The target is a bacterial DNA alkylation repair enzyme, or possibly one domain of it.

Target sequence: MKRTGFVLMVQYVVHHKKAPDAKCLEFLQRIEEEASDQRNFVKKATNWCLRQIGKRNKHLHPIAIECAERIARQESSSAKWIAADALREFRSEGVLRRLFT

Starting nanobody, numbered sequentially along the chain: QVQLQQSGGGLVQAGGSLRLSCAASGRTFSTYTMGWFRQAPGKEREFVGGINWRTGSTTYADSVRGRFTISRDDAKATVYLQMNSLKPEDTAVYYCATTLLTYVTSDEPLYYIWGQGTQVTVSS

Structure prediction before any mutation:
Amino acid sequence: MKRTGFVLMVQYVVHHKKAPDAKCLEFLQRIEEEASDQRNFVKKATNWCLRQIGKRNKHLHPIAIECAERIARQESSSAKWIAADALREFRSEGVLRRLFT
Amino acid sequence: QVQLQQSGGGLVQAGGSLRLSCAASGRTFSTYTMGWFRQAPGKEREFVGGINWRTGSTTYADSVRGRFTISRDDAKATVYLQMNSLKPEDTAVYYCATTLLTYVTSDEPLYYIWGQGTQVTVSS
């Protein structure tokens, strides 16, 4: 149940680069809920979706950082990995130049 | 979102000193780097210096090196710009700003949160 709906969400985000910001904000909530799932498929999909949302535009970027920081505080090794990997990318010079210059 | 509140400016005679403050409030998103910029009347905004929040490493523009010192107080989440041996050409609005980069840069567009600005006026 959880996997099917979540997989569809990830596929939507990945393939619809012009999805409305409001939709991406809904997905960030779902990502935060799924971050503690230790299954490798879910963990990687969650991380991928988070990174796609946070790189989309300068409005979503700081919101995705906040989301990642909340995920980093969860008591879960999957959550900590998801957040650390996403934050490293969000702070990279390449991403910052693309979004803010 | 982090907010930057500036204070400490004013009028001072040439040769004098001032200390500017930049206090971070609200939610701090693992900010690593704070920069100081200034804009004199009729001129473009220019980099003054910066500090890596985590390491304390500092960088300065050539025009202020040896006269200005950047420091931090972690307990107060505050960065300071100590300005000594002030000259009339230091007259400007001074801004602090933060970037998500893990190193100091003079590249203004990479700073995404800015303080409100503080006027410094140096008279002859």
């Amino acid at each position: 149940m959880k996997r099917t709906g979540f997989v569809l969400m990830v596929q939507y985000v990945v393939h619809h680069k012009k999805a409305p910001d409001a939709k991406c904000l809904e997905f960030l909530q779902r990502i935060e809920e799924e971050a503690s799932d230790q299954r490798n498929f879910v963990k990687k999909a969650t991380n991928w979706c988070l990174r796609q949302i946070g790189k989309r535009n300068k409005h979503l970027h700081p919101i995705a950082i906040e989301c990642a920081e909340r995920i980093a505080r969860q008591e879960s090794s999957s959550a900590k990995w998801i957040a650390a990997d996403a934050l490293r990318e969000f702070r990279s010079e390449g991403v910052l130049r693309r979004l803010f210059t | 979102q982090v907010q930057l509140q500036q204070s400490g400016g004013g009028l001072v005679q040439a040769g004098g000193s001032l200390r500017l403050s930049c206090a971070a409030s609200g939610r701090t998103f693992s900010t690593y780097t704070m920069g100081w910029f200034r804009q004199a009347p009729g001129k473009e905004r220019e980099f003054v210096g910066g500090i890596n929040w985590r390491t304390g490493s500092t960088t300065y523009a050539d025009s202020v090196r040896g006269r200005f010192t950047i420091s931090r107080d972690d307990a107060k989440a505050t960065v300071y710009l100590q300005m000594n041996s002030l000259k009339p050409e230091d007259t400007a609005v001074y801004y602090c700003a933060t970037t998500l980069l893990t190193y100091v840069t003079s590249d203004e567009p990479l700073y995404y949160i800015w303080g409100q600005g503080t006027q410094v006026t140096v008279s002859s």

Every structure described here, and every gain, loss or lack of change, is computed rather than measured.

Trial 1. What happens when the binder takes Y to F at position 32, R to K at 54, Y to G at 103 and L to F at 110?

Prediction: The combination is predicted to be deleterious. The mutations span all three binding loops, CDR1, CDR2 and CDR3. Neither the starting design nor the variant can be placed reliably on the target, so contacts cannot explain the decline. The starting design remains the parent sequence.

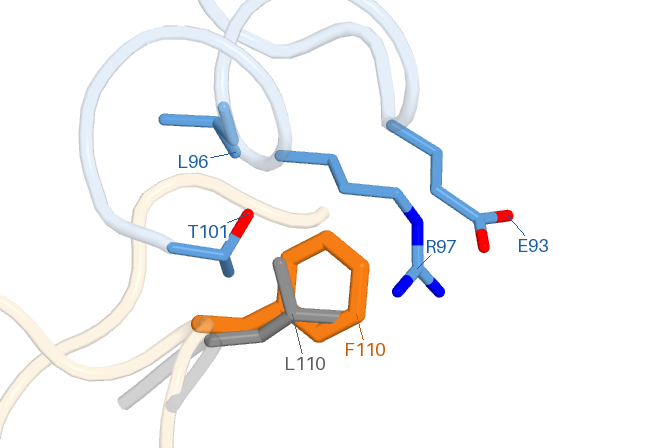
L to F at binder position 110, with the old side chain in gray, the new one in orange and target E93, L96, R97 and T101 in blue. Here and below, any dashes link polar atoms that lie close in one sampled model; some don't hold up in repeat predictions, and the text doesn't count them.

Trial 2. What is the effect of T to I at position 31 with Y to D at 112?

Prediction: Predicted affinity is about the same. CDR1 gains a hydrophobic side chain and CDR3 trades a ring for a negative charge, but the binding mode stays undefined. Neither mutation is kept.

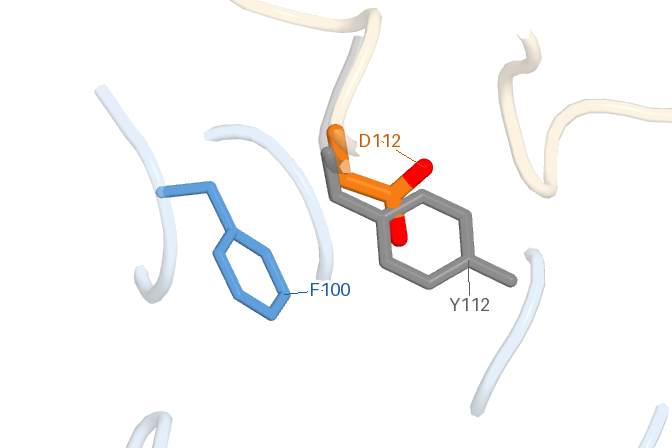
Y to D at binder position 112, shown with target F100.

Trial 3. How does T to E at position 102 fare alone?

Prediction: The mutation is predicted to be neutral. The binder's new E102, in CDR3, forms a salt bridge with target R91. The charges are complementary, yet the pairing brings no clear overall gain, and the parent sequence stands.

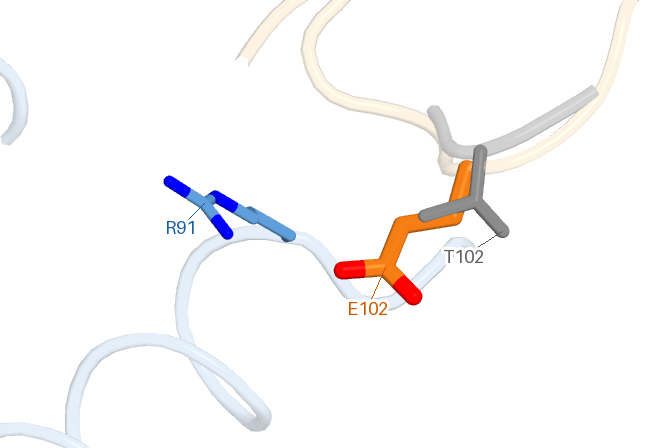
T to E at binder position 102, shown with target R91.

Trial 4. What if T to I at position 31 accompanies T to E at 102?

Prediction: Together they leave predicted affinity essentially unchanged. This variant has no dependable placement on the target, so the salt bridge of trial 3 cannot be assumed here. The pair is not carried forward.

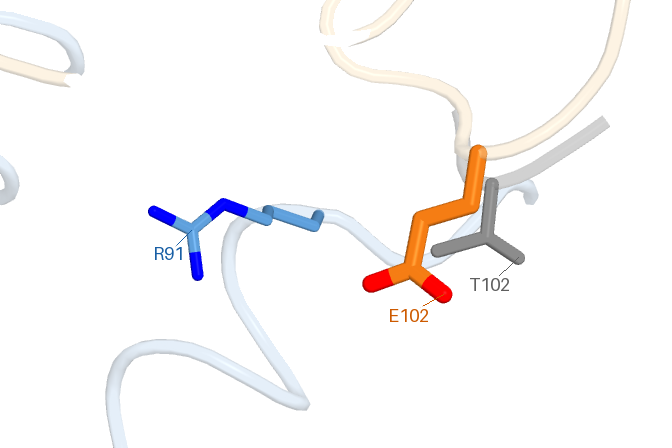
T to E at binder position 102 in this variant, with target R91.

Trial 5. What does F to R at position 29 do?

Prediction: Its predicted effect is neutral. Exchanging an aromatic ring for a positive charge in CDR1 is a large chemical change, but with the binding mode uncertain before and after, it reveals little about the position. The binder keeps F29.

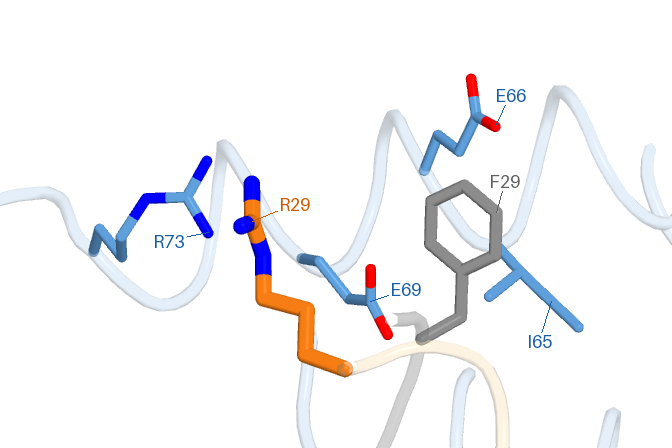
F to R at binder position 29, with target I65, E66, E69 and R73.

Trial 6. What follows from T to I at position 31, T to E at 102, Y to R at 103 and P to A at 109?

Prediction: The modelled interface improves. The binder now has a defined placement, in which its E102 lies against target R91 in a salt bridge and its R103 pairs with target E93. Binder A109 only grazes target F100 and T101, and binder I31 has no consistent partner.

The mutations at 31 and 102 are neutral in trial 4, so the gain depends on adding R103, A109 or both. Matching a further target charge may help, as may releasing CDR3 from proline's backbone constraint. This variant becomes the parent sequence.

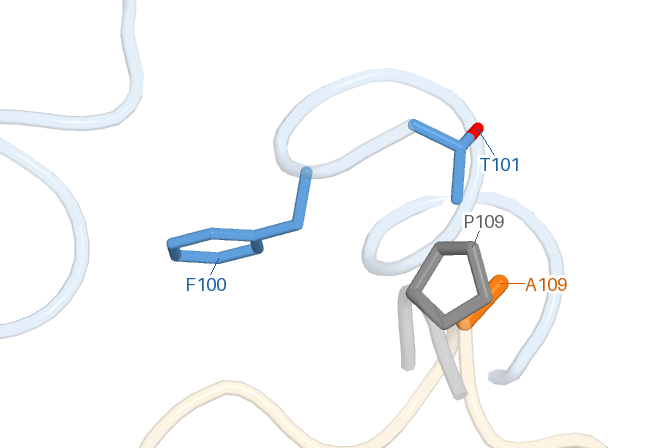
P to A at binder position 109, with target F100 and T101.

Trial 7. How does the complex respond to E to D at position 102 and R to G at 103?

Prediction: The pair is predicted to be neutral. The binder's shorter D102 still rests against target R91 but loses the salt bridge, and glycine has no side chain to reach target E93. These salt bridges therefore seem dispensable in this setting, perhaps because exposed charges are nearly as well satisfied by water. The parent sequence retains E102 and R103.

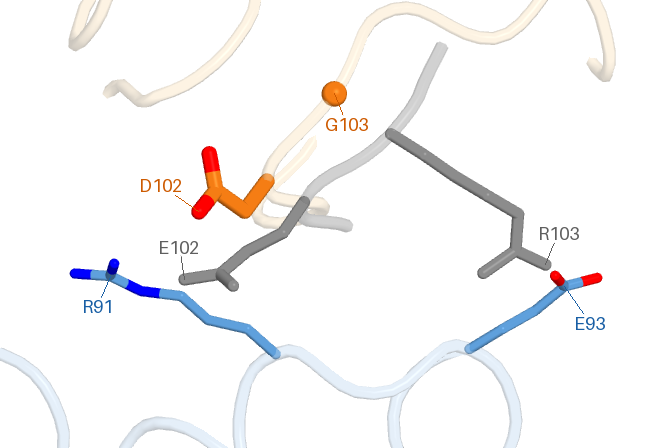
E to D at binder position 102 and R to G at 103, with target R91 and E93.

Trial 8. What comes of L to M at position 100?

Prediction: Predicted affinity holds roughly level. In CDR3, binder L100 sits against target I65 and L96, whereas methionine meets target H61 and L96. A flexible hydrophobic side chain of similar size appears to swap one contact for a comparable one. Leucine stays.

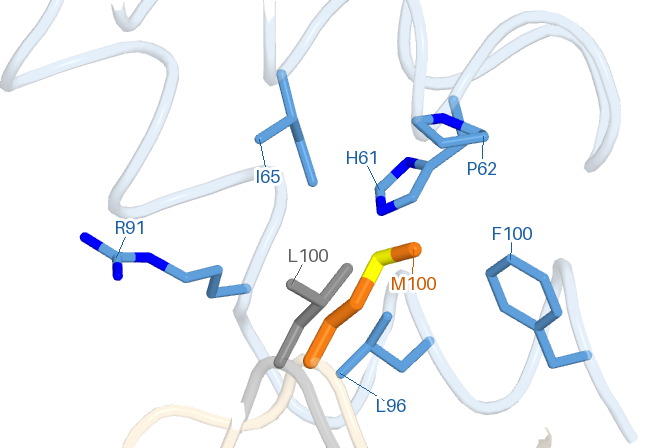
L to M at binder position 100, with target residues including H61, I65 and L96.

Trial 9. What results from F to Y at position 29, L to V at 101, D to L at 107 and A to M at 109?

Prediction: The set is predicted to destabilize the complex severely. In the parent sequence, F29 lies along target E66 and E69, L101 covers target E93 and L96, D107 forms a salt bridge with target R97, and A109 skims the target's C-terminal end. The variant has no reliable placement. Shortening the side chain at 101 and removing the charge at 107 are plausible costs, but no mutation is isolated. All are discarded.

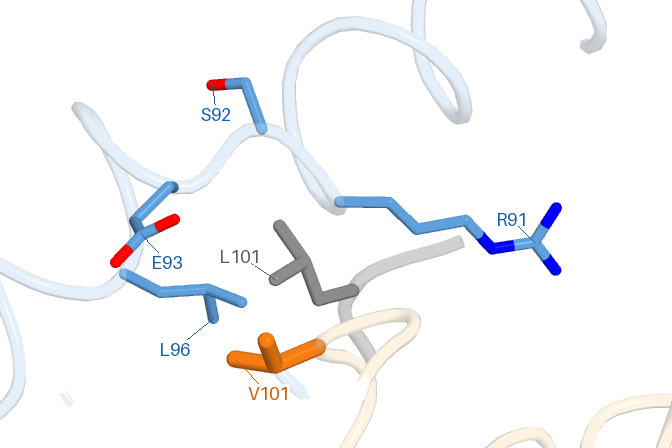
L to V at binder position 101, with target R91, S92, E93 and L96.

Trial 10. What about F to L at position 29 with L to K at 100?

Prediction: Predicted affinity is much lower. The binding mode becomes uncertain, leaving no new contacts to interpret. Lysine would bring a charge to where binder L100 meets the hydrophobic target residues I65 and L96, while leucine at 29 removes the ring beside target E66 and E69. Either could be responsible, and neither is kept.

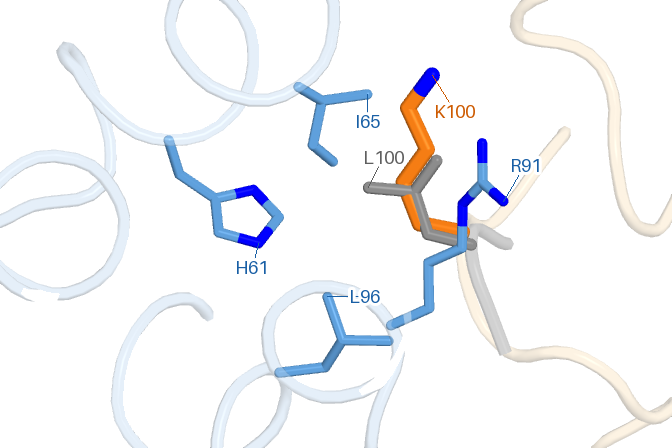
L to K at binder position 100, with target H61, I65, R91 and L96.

Trial 11. How does the binder fare with R to K at position 27, F to W at 29, L to N at 101 and L to H at 110?

Prediction: The modelled interface deteriorates sharply. In the parent sequence, R27 makes a salt bridge with target E66, which binder F29 also touches. Binder L101 and L110 both lie against target E93 and L96, with L110 reaching target R97 as well. The variant finds no settled position. Lysine preserves the charge at 27, so the bulkier ring or the polar replacements for leucine are likelier causes, though the trial cannot separate them. The parent sequence is unchanged.

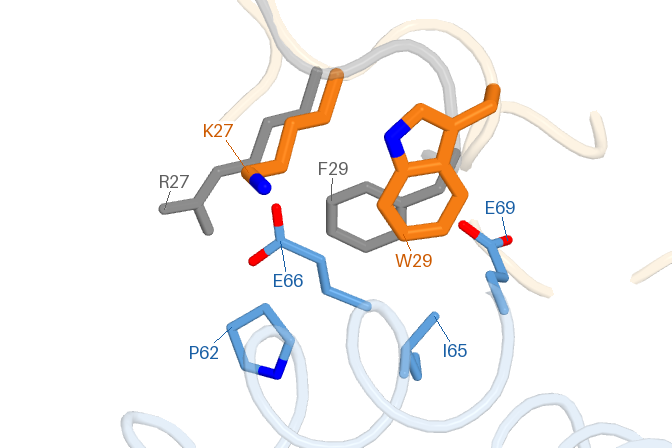
F to W at binder position 29 and R to K at 27, with the variant overlaid on the parent sequence's pose beside target P62, I65, E66 and E69.

Trial 12. What is the outcome of F to Y at position 29 with T to I at 99?

Prediction: These mutations are predicted to be strongly deleterious. Binder T99, in CDR3, only brushes target L96, while binder F29 rests on target E66 and E69. The variant cannot be positioned with confidence. Tyrosine's added hydroxyl may fit poorly, consistent with trial 9, but isoleucine could also disturb the shape of CDR3. Both are dropped.

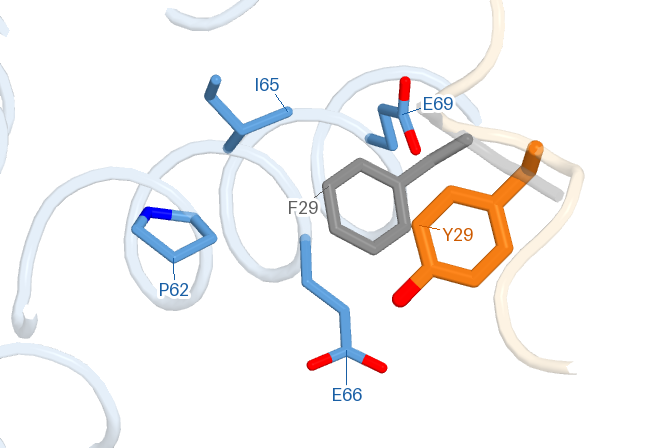
F to Y at binder position 29, with the variant overlaid on the parent sequence's pose beside target P62, I65, E66 and E69.

Trial 13. What does Y to I at position 112 change?

Prediction: The modelled interface is about as good as before. Isoleucine contacts target F100 just as tyrosine does, suggesting that this CDR3 position can use a hydrophobic side chain without a ring. Elsewhere, binder S30 gains a hydrogen bond to target E69 and a backbone hydrogen bond with target R91, with no net benefit. The parent sequence keeps Y112.

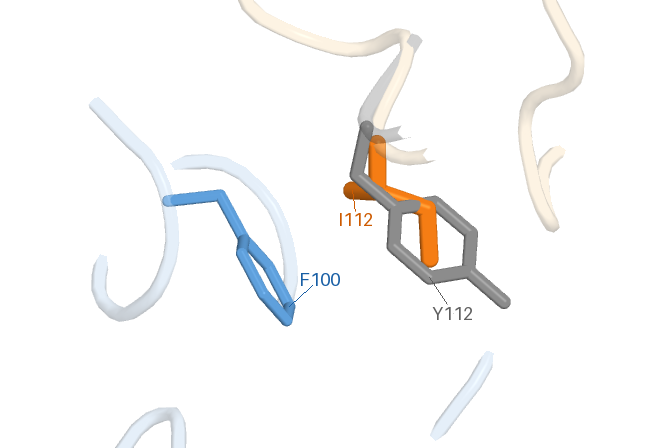
Y to I at binder position 112, with target F100.

Trial 14. What happens with Y to F at position 32 and L to P at 100?

Prediction: The combination is predicted to be neutral. Binder Y32, in CDR1, hydrogen bonds to target E69 and R91 and leans on the latter. Phenylalanine lacks the hydroxyl and makes no lasting contact. Proline at 100 preserves leucine's contacts with target I65 and L96. Either the tyrosine's interactions contribute little or proline offsets their loss. Neither mutation is adopted.

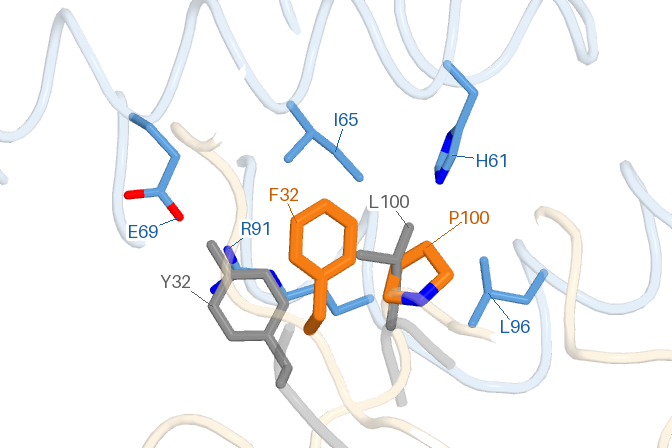
L to P at binder position 100 and Y to F at 32, with target H61, I65, E69, R91 and L96.

Trial 15. What is the effect of F to R at position 29, Y to K at 32, L to W at 100 and Y to L at 112?

Prediction: Predicted affinity falls steeply. No trustworthy binding mode remains. CDR1 loses the rings that meet target E66, E69 and R91, and tryptophan may be too large for leucine's place against target I65 and L96. Leucine at 112 is a less likely cause, since the similar isoleucine is tolerated beside target F100. The parent sequence stands.

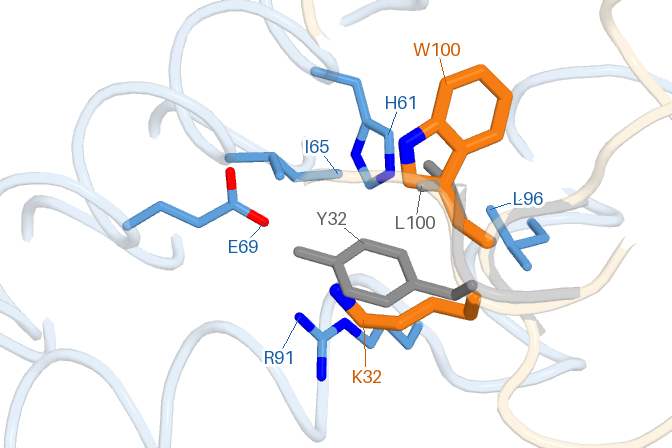
L to W at binder position 100 and Y to K at 32, with the variant overlaid on the parent sequence's pose beside target H61, I65, E69, R91 and L96.

Trial 16. What if Y to F at position 32 is paired with L to I at 100?

Prediction: This pair is predicted to destabilize the complex greatly. The binder loses its defined placement, although it differs from the neutral variant of trial 14 only in having isoleucine instead of proline at 100. Hydrophobicity alone thus seems insufficient beside target I65 and L96. Unlike leucine, methionine and proline, isoleucine branches at its beta carbon, which may crowd the site or alter the loop, at least alongside binder F32. The variant is set aside.

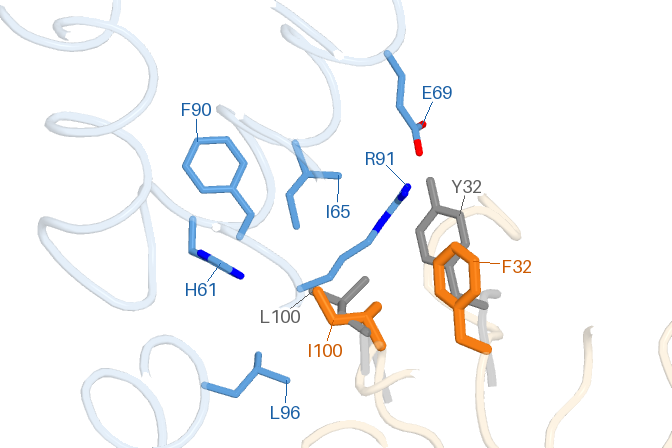
L to I at binder position 100 and Y to F at 32, with target residues including I65, E69, R91 and L96.

Trial 17. How does W to H at position 53 affect the complex?

Prediction: The mutation is predicted to be strongly beneficial. Binder W53, in CDR2, has no persistent target contact, whereas histidine lies against target R91 and hydrogen bonds to it. The binder also shifts: its T28 now rests on target E66, with backbone and side-chain hydrogen bonds, while its L110 leaves target L96.

The smaller, more polar ring may let the binder seat itself better, so the gain probably extends beyond histidine's own contacts. H53 joins the parent sequence.

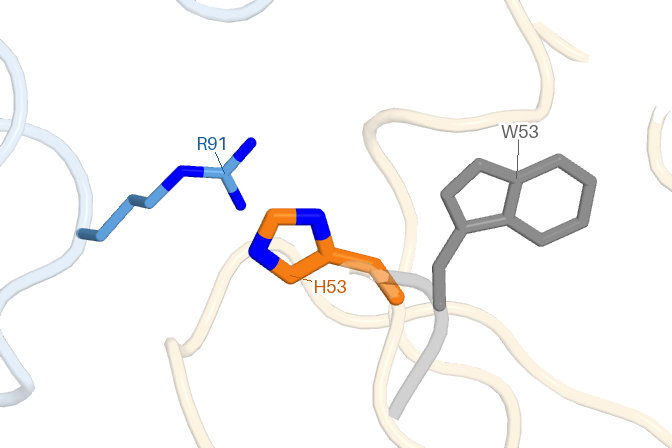
W to H at binder position 53, with the previous binder overlaid on the new pose beside target R91.

Trial 18. What comes of Y to L at position 32 with R to N at 103?

Prediction: Predicted affinity is lower. Binder Y32 now makes only glancing contact with target P62, and leucine has no regular partner. Asparagine at 103 gives up the salt bridge to target E93. Elsewhere, binder I31 loses contact with target P62, and binder R54 gains a salt bridge to target E69 while approaching the positive charge of target R91.

The lost bridge may matter more in the shifted binding mode, but removing it in trial 7 is tolerated, so the CDR1 changes may instead be responsible. Neither mutation is kept.

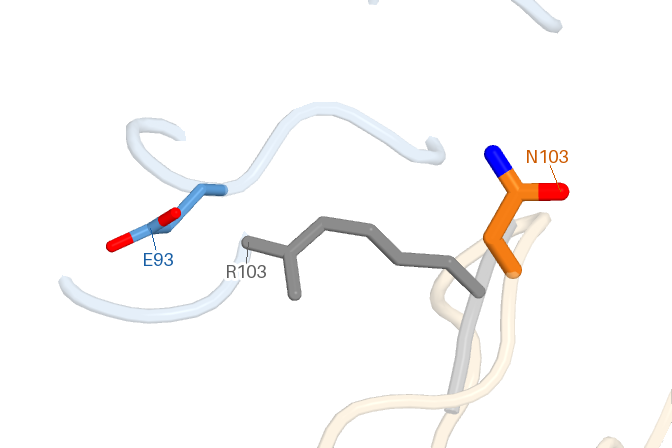
R to N at binder position 103, with target E93.

Trial 19. What follows from T to D at position 55 and Y to F at 112?

Prediction: Predicted affinity is higher. At 112, phenylalanine gives up tyrosine's hydrogen bond to the backbone of target L96, but stays against target L96 and F100 and also reaches target T101. A plain aromatic ring plausibly suits this largely nonpolar patch.

Binder position 55, in CDR2, has no sustained contact before or after. Its neighbour R54 gains a salt bridge with target E69, though it also sits near the like-charged target R91, and binder E102 comes close to the like-charged target E69. Aspartate might act indirectly by orienting binder R54, but the credit cannot be divided between the mutations. Both are carried forward.

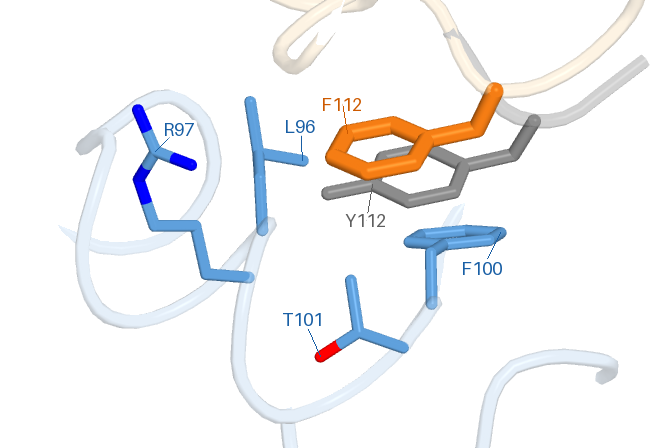
Y to F at binder position 112, with target L96, R97, F100 and T101.

The best design overall is that of trial 19. It carries T to I at position 31, W to H at 53, T to D at 55, T to E at 102, Y to R at 103, P to A at 109 and Y to F at 112. Its interface is modelled with confidence, and its predicted affinity is far higher than that of the starting design.

Final sequence: QVQLQQSGGGLVQAGGSLRLSCAASGRTFSIYTMGWFRQAPGKEREFVGGINHRDGSTTYADSVRGRFTISRDDAKATVYLQMNSLKPEDTAVYYCATTLLERVTSDEALYFIWGQGTQVTVSS

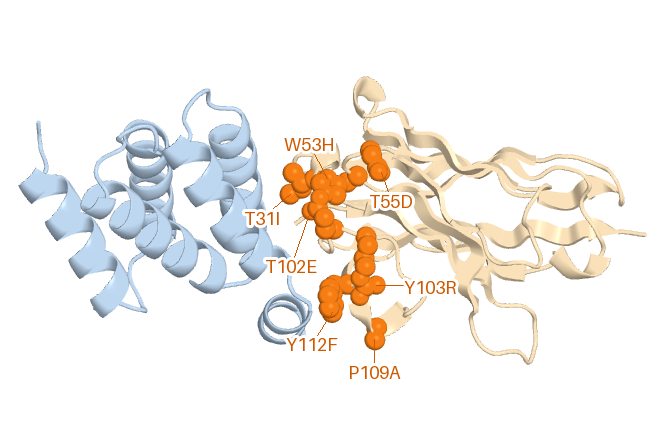
The whole final complex, with the target in pale blue, the binder in pale orange and the side chains that differ from the start as orange spheres.

Against this target, the predictions favor hydrophobic CDR3 side chains on the helical surface around target I65, L96 and F100. Binder L100, L101 and F112 cover this patch, with L110 alongside on target E93 and R97. Position 100 appears to need a moderately sized nonpolar residue without beta branching. Position 112 accepts several hydrophobic shapes, with phenylalanine in the best design.

The predictions also favor polar partners around that patch. Target R91 is central, meeting binder H53, the acidic E102 and the backbone at I31 and L100. Histidine in place of tryptophan at 53 is the only gain traced to a single mutation. In CDR1, the binder's positive R27 and hydrogen-bonding T28 engage target E66, while its hydrophobic I31 lies on target P62, I65 and E66. Binder R54, R103 and D107 complement target E69, E93 and R97 respectively, although an added salt bridge does not guarantee higher predicted affinity.

The changes to avoid are lysine, tryptophan or isoleucine at binder position 100, smaller or polar replacements for L101, a polar replacement for L110, and loss of the acid at 107. Replacing binder F29 also accompanies a large predicted loss whenever the parent sequence has a defined binding mode, although F29 is not among the final contacts. These cautions come from combined mutations, and only isoleucine at 100 is singled out by a direct comparison.